# A helical minibinder on the strands of a Streptomyces PLAT domain

A tryptophan lies on one strand of our target, a PLAT domain-containing protein from Streptomyces, with lysines and arginines around it. It offers a binder a broad ring to lean on and a hydrogen bond donor in positively charged surroundings.

Target sequence: MRIGRVVAGTMALAATIMATSESAAAGVTPRIGSDHTYSGRQNTPSVPLHKGIGVAQRQYRIAVYTGNKEDAGTDANVYITINGTRGFVKHKLDNSENNFERGKTDRFTLGLRDVGRIKSITIRHDNSGKKPGWYLNRVTINANAKFYCNRWLAKDEDDHRTWVKLQRA

Starting minibinder, 82 residues: MSEEDEEIALALYASFEGAEDSAEFKAFLNYLMNEEGLSLRRIRRVMTEMAYNNPKDDDFDESDEENILDFLRDEEAEREAA

In silico complex, binder last:
Amino acid sequence: MRIGRVVAGTMALAATIMATSESAAAGVTPRIGSDHTYSGRQNTPSVPLHKGIGVAQRQYRIAVYTGNKEDAGTDANVYITINGTRGFVKHKLDNSENNFERGKTDRFTLGLRDVGRIKSITIRHDNSGKKPGWYLNRVTINANAKFYCNRWLAKDEDDHRTWVKLQRA
Amino acid sequence: MSEEDEEIALALYASFEGAEDSAEFKAFLNYLMNEEGLSLRRIRRVMTEMAYNNPKDDDFDESDEENILDFLRDEEAEREAA
């Protein structure tokens, strides 16, 4: 009963601020009673307005280096969280190319909330597709922020995780 | 861990999963503190207990857990410094 009010209150707050389709009404939908990763918040007609109101934006030029090892690439969906001195942003890493192939460097240019000085990142994949395991060499952001990995993000290799948190070198 | 605390933790995971950035997640934290009367210390304790008592099988939930705990630690430190 009480926790149901908390969940309902959260949904109401998020829906009010981001008022759009059904997705906006469930924009910060708690996982309680839900089976899905929620992505519908971005359907608000004011998503650009919400992101721009009172919040500095910054360009992030992200380069992701997949190692040159057998089966290093992945067909899974890949996500990044960028943690900085003023908060974090989260984004799916996808572009028009066939991303995360063996020995490939994938580049993404994203306009997102300014997190201040970048401290760390989290790189993760959803282990989907035929060859989900991925050997991540490193990530760079805006050339000067470097994050070294040099291990598998895979259920059956190294630390058996499909995610890693990397501190800025 | 009480049923109420477990529901608080699950709501934090859901809020973090849905948030595009820390401002959205922080809005949920402020709701919990201002409207539900939870202290940031209790919220952090709840997440710590969830992490300790409920090892995750889902790597996304595990990565989210670490990021939530790191954010809460930094937020508490920032508020104490202010």

Structures and outcomes alike are computed here, not measured in an experiment.

That tryptophan is W163. The binder's acidic helix 4 runs across it and pairs with target K119, R124, K155, R161 and K165. The stretch joining binder helices 1 and 2 lies along another target strand, at F88 and K90. Each trial mutates the incumbent, meaning the best design so far, and is judged against it.

## Helices 1 and 2 and the acidic face of helix 4

Trial 1 makes G18->Q and N67->D, and the predicted strength of binding grows. Binder N67 hydrogen bonds to target T122 and K165, and aspartate keeps the first bond while turning the second into a salt bridge. Binder Q18 settles against target M11, and E17 loses its backbone bond to target K90. The new charge pair is a plausible cause, though neither mutation is tested alone. Both carry forward.

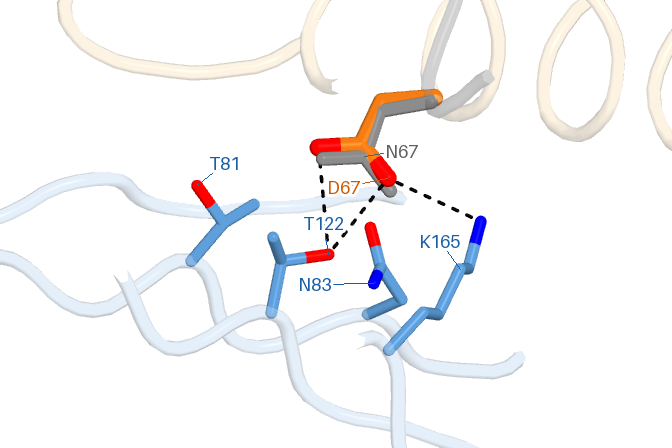
N67->D, with the old side chain gray, the new one orange, and target T81, N83, T122 and K165 blue. Throughout, dashed lines are the polar contacts of just the one model drawn; the text counts only contacts that most of the models share.

Trial 2 combines E7->K, Q18->V, A27->L and L32->M: a probable wash in the prediction. Binder positions 7 and 18 let go of target I3 and M11, M32 has no stable partner, and L27 only grazes the target. Those helix 1 contacts look dispensable, and the incumbent stays.

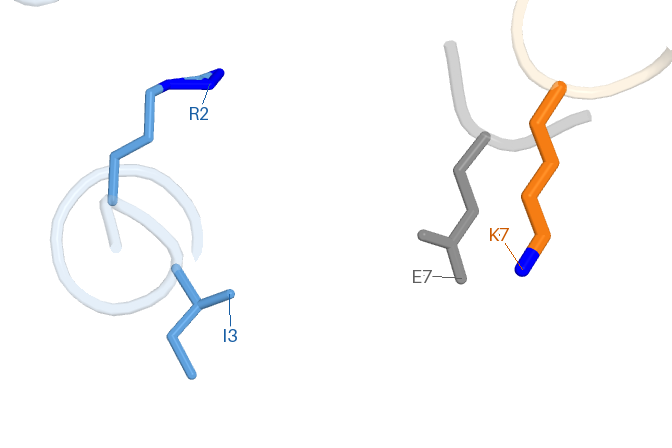
E7->K beside target R2 and I3.

Carrying E4->D and E7->S in trial 3, the binder is predicted to bind like the incumbent, which stays. The shorter side chains give up a glancing contact with target R2 and the packing against target I3. Binder F60 also loses its backbone bond to target R124, at no apparent cost.

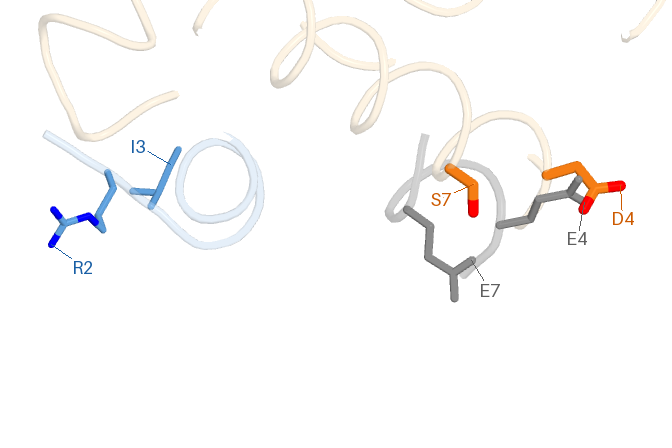
E7->S and E4->D near target R2 and I3.

For trial 4, D59->L with D74->P, predicted binding strength shrinks sharply. Binder D59 pairs with target K155, hydrogen bonds to T162 and rests on W163, while binder D74 pairs with target K119. Neither replacement holds a contact, and binder F60 loses target R124 and H125. Leucine cannot make a carboxylate's bonds and proline tends to disrupt a helix, so either could be responsible. Both are dropped.

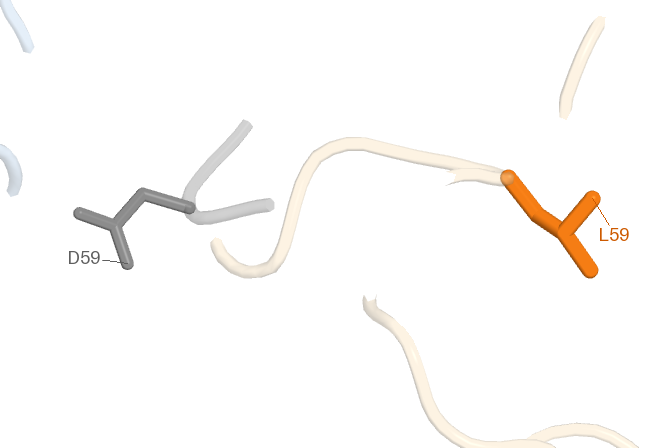
D59->L, with the old binder laid onto the new pose and no target residue close enough to draw.

Trial 5 pairs E7->I with E66->Y: a probable wash for modelled binding. Binder I7 leaves target I3, and the tyrosine keeps the glutamate's contact with target W163 but not K165. Binder E17 regains its backbone bond to target K90 as F60 loses its own to target R124. The incumbent stands.

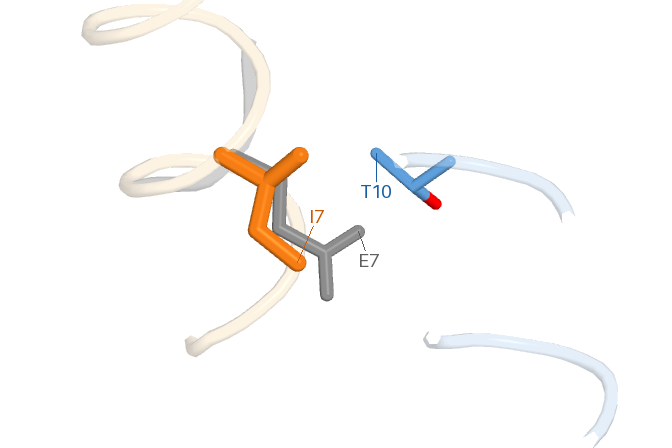
E7->I near target T10, with the old binder laid onto the new pose.

With E66->H alone in trial 6, the binder is expected to bind better than the incumbent, and it takes over. Histidine also rests on target W163 and gives up K165. A compact ring may suit the indole better than another acid on this acidic helix, but the contacts do not explain why it fares better than the tyrosine, which came with a second mutation.

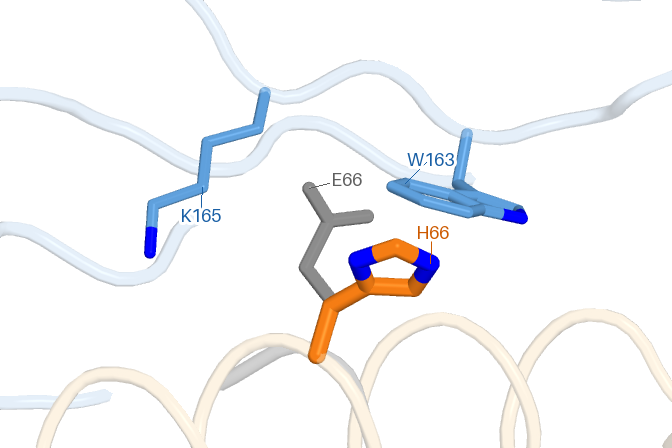
E66->H with target W163 and K165.

## The flanks of helices 1 and 2

Trial 7 makes E7->Y and Y31->H, and the predicted strength of binding persists. Binder position 7 trades faint contacts with target I3 and V6 for packing on T10. Binder H31 now brushes target L13, and F28 meets target I17. Extra contact on this flank seems to buy little, and neither mutation is kept.

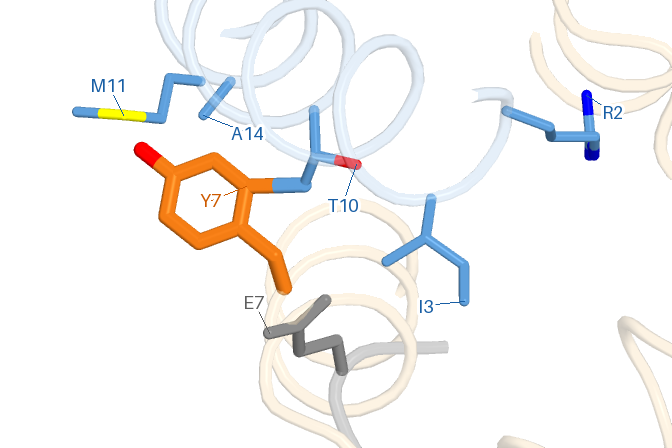
E7->Y among target R2, I3, T10, M11 and A14.

Trial 8 brings S15->A, F25->H, A27->N and E36->S: a large predicted impairment, and the variant cannot be placed reliably on the target. Of the original residues, only binder F25 has a stable contact, against target F88. A more polar ring there is the natural suspect, although the other mutations could disturb the binder's helices. All are discarded.

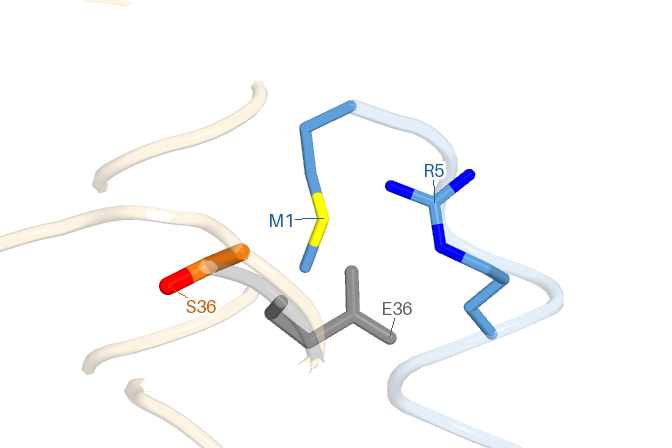
E36->S near target M1 and R5, with the variant laid onto the earlier design's pose.

## Around target R124, F88 and K90

Carrying S63->A in trial 9, the binder is predicted to bind worse than the incumbent. Alanine still touches target W163 but lacks the hydroxyl that bonds to target R124. That bond probably matters in this setting, and new packing of binder D67 on target T122 does not compensate. The incumbent keeps its serine.

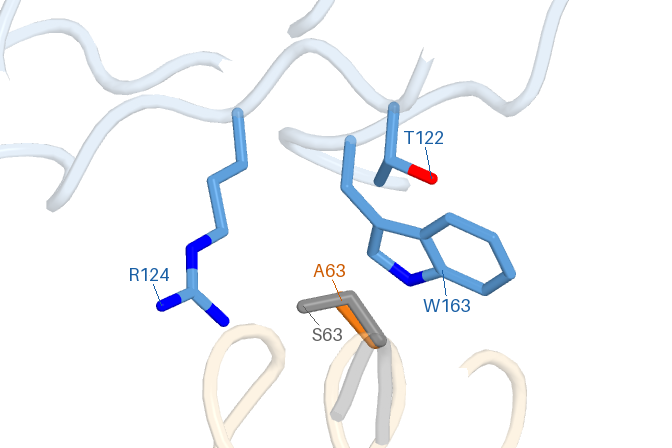
S63->A with target T122, R124 and W163.

With E17->I and E24->N in trial 10, computed binding strength falls steeply. Binder position 17 only skims target K90 before and after, and position 24 holds no partner either way, so the local contacts do not explain it. The visible loss is on helix 4, where the shifted pose separates binder D59 from target T162 and W163. Neither mutation is kept.

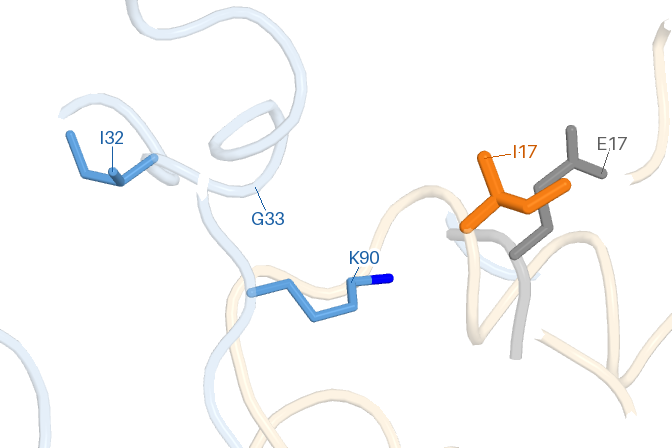
E17->I near target I32, G33 and K90.

Trial 11 combines F16->Y, F60->A and F71->Y: a probable improvement in modelled binding. Both tyrosines keep the phenylalanines' packing on target F88, and binder Y16 retains its hold on target K90. Binder F60 spreads over target Y79, R124, H125 and D126, whereas alanine reaches only R124. That arginine also loses its hydrogen bonds to binder positions 60 and 63 and its salt bridge to binder D64. These losses hardly account for a gain, and no single mutation can claim it. All three carry forward.

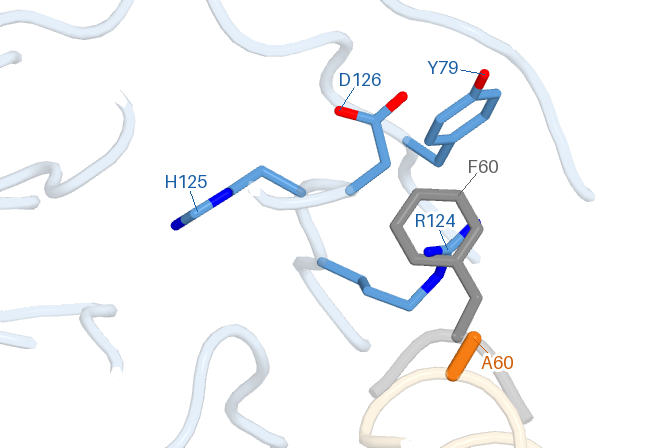
F60->A with target Y79, R124, H125 and D126.

Bearing E7->A, D21->N, E36->Q and S63->A in trial 12, the binder is expected to bind better than the incumbent, and all four are adopted. Binder N21 lies against target V89 and R113 as the aspartate does. Position 7 leaves target R2 for a light touch on L13, and position 36 remains free. Binder S63 has already lost its bond to target R124, so alanine now preserves its one remaining contact, with target W163. That may be why the mutation from trial 9 is tolerated here, though the source of the gain is unclear.

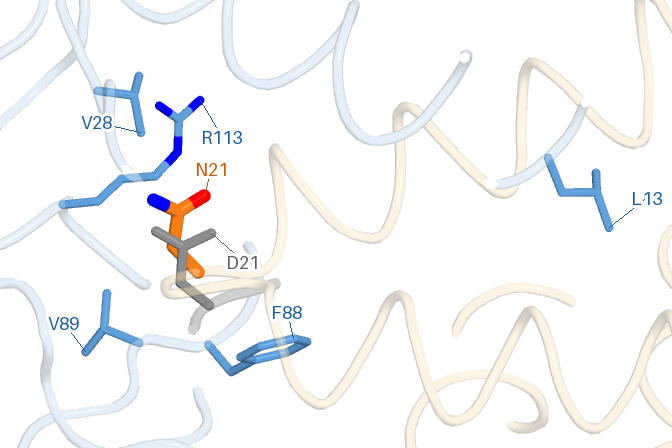
D21->N with target L13, V28, F88, V89 and R113.

Trial 13 makes E3->Q, S22->W, A27->G and L32->H, and predicted binding strength drops sharply, leaving no trustworthy placement. Among these binder positions only S22 engages the target, nestling against G87 and F88 and hydrogen bonding to the F88 backbone. Tryptophan is probably too bulky for so close an approach, although glycine may also loosen helix 2. The incumbent remains.

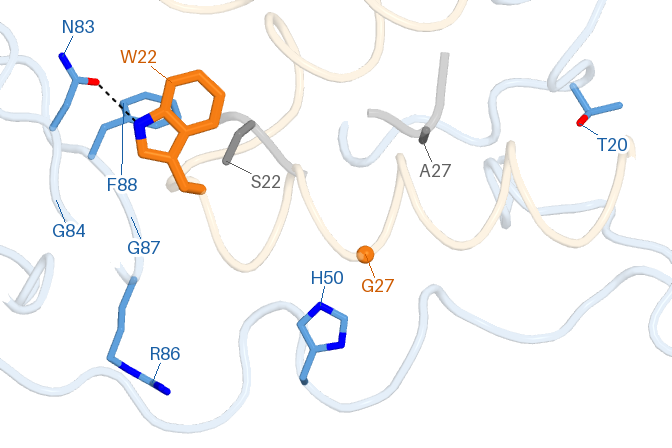
S22->W and A27->G, with target residues including R86, G87 and F88.

Trial 14 is A60->N alone: a probable impairment in the prediction. Asparagine keeps alanine's packing on target R124 and adds a hydrogen bond to it, so the contacts do not explain the loss. Perhaps stripping water from the amide costs more than the bond repays, a price neither alanine nor phenylalanine pays. Alanine stays.

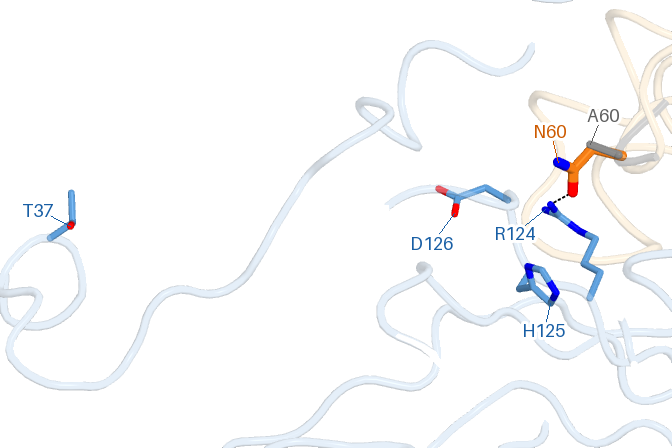
A60->N with target T37, R124, H125 and D126.

## Helix 2 and the target's strand surface

Carrying L32->M in trial 15, the binder is predicted to bind like the incumbent. Neither side chain makes a lasting target contact, which fits a neutral exchange of similar hydrophobic residues. Leucine is retained.

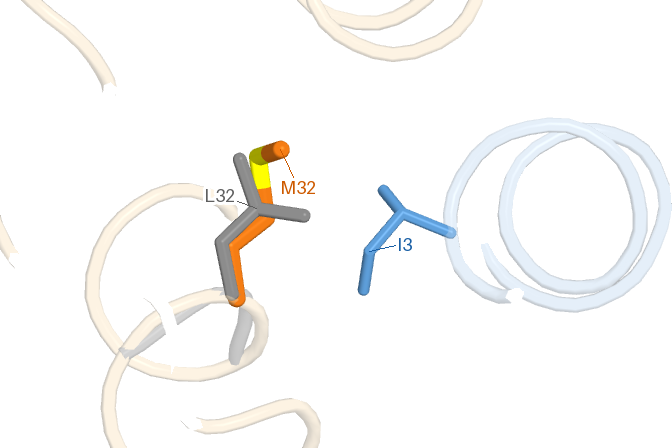
L32->M near target I3, with the old binder laid onto the new pose.

For the D67->Y variant in trial 16, predicted binding strength shrinks greatly, and no dependable arrangement emerges. Binder D67 links target T122 and K165 through a hydrogen bond and a salt bridge. Since neutral asparagine also fits here in the starting design, tyrosine's bulk is a likelier problem than lost charge alone. Aspartate stays.

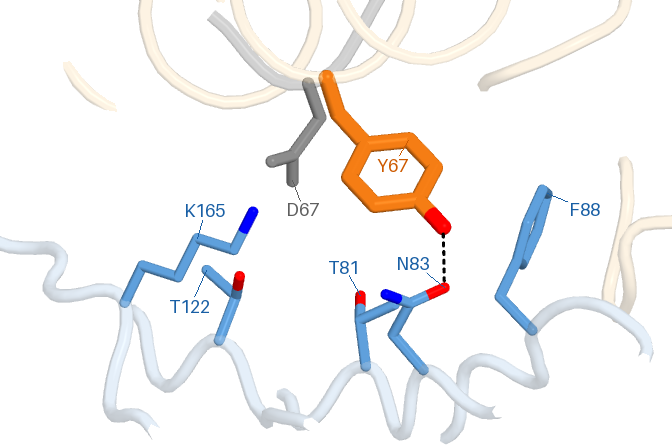
D67->Y with target T81, N83, F88, T122 and K165.

Trial 17 combines E4->W, E17->N, E24->I and F25->Y: a large predicted impairment. Binder position 4 stays free, N17 still skims target K90, I24 gains target I17, and Y25 keeps target F88. In the shifted pose, binder A19 loses its backbone bond to target K90, which now pairs with binder D64, and binder K26 bonds to the backbone of target R86. A disturbed fit along this strand may outweigh the new contacts, but no one mutation can be blamed. None is kept.

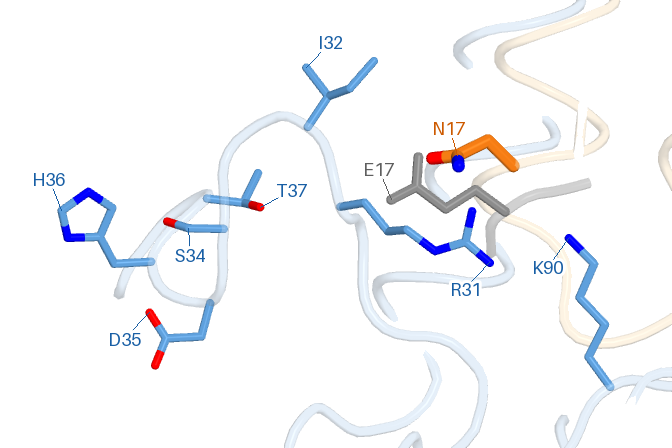
E17->N, with target residues including I32, H36 and K90.

## The whole interface

The best design is the one from trial 12, predicted to bind far better than the start. It carries E7->A, F16->Y, G18->Q, D21->N, E36->Q, F60->A, S63->A, E66->H, N67->D and F71->Y.

Final sequence: MSEEDEAIALALYASYEQAENSAEFKAFLNYLMNEQGLSLRRIRRVMTEMAYNNPKDDDADEADEHDILDYLRDEEAEREAA

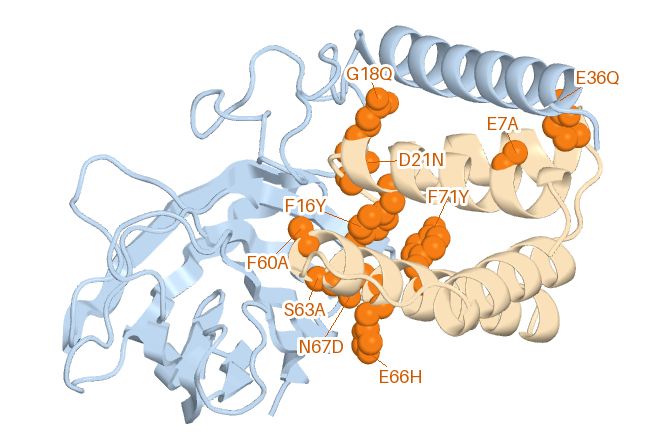
The final complex, with the target pale blue, the binder pale orange, and side chains that differ from the start as orange spheres.

The predictions favor a binder that holds two patches together. At target F88 and K90, they favor backbone hydrogen bonds from binder positions 16, 19, 20 and 22, a small serine at 22, and aromatic rings at 16, 25 and 71 gathered around F88. Phenylalanine is the safest choice at 25, though its replacements are never tested alone.

Around target W163, they favor acids that each meet a basic partner: binder D59 with target K155, E62 with R161, D67 and D70 with K165, and D74 with K119. Histidine at binder position 66 and a small residue at 63 cover the tryptophan, with serine preferred while it can reach target R124. At binder position 60, alanine fares better than asparagine.

Binder position 7 accepts many side chains and appears to contribute little. The changes to avoid are bulk at binder position 67 and probably 22, removal of the acids at 59 and 74 together, and mutations that pull the binder off target T162 or K90, even when they add contacts elsewhere.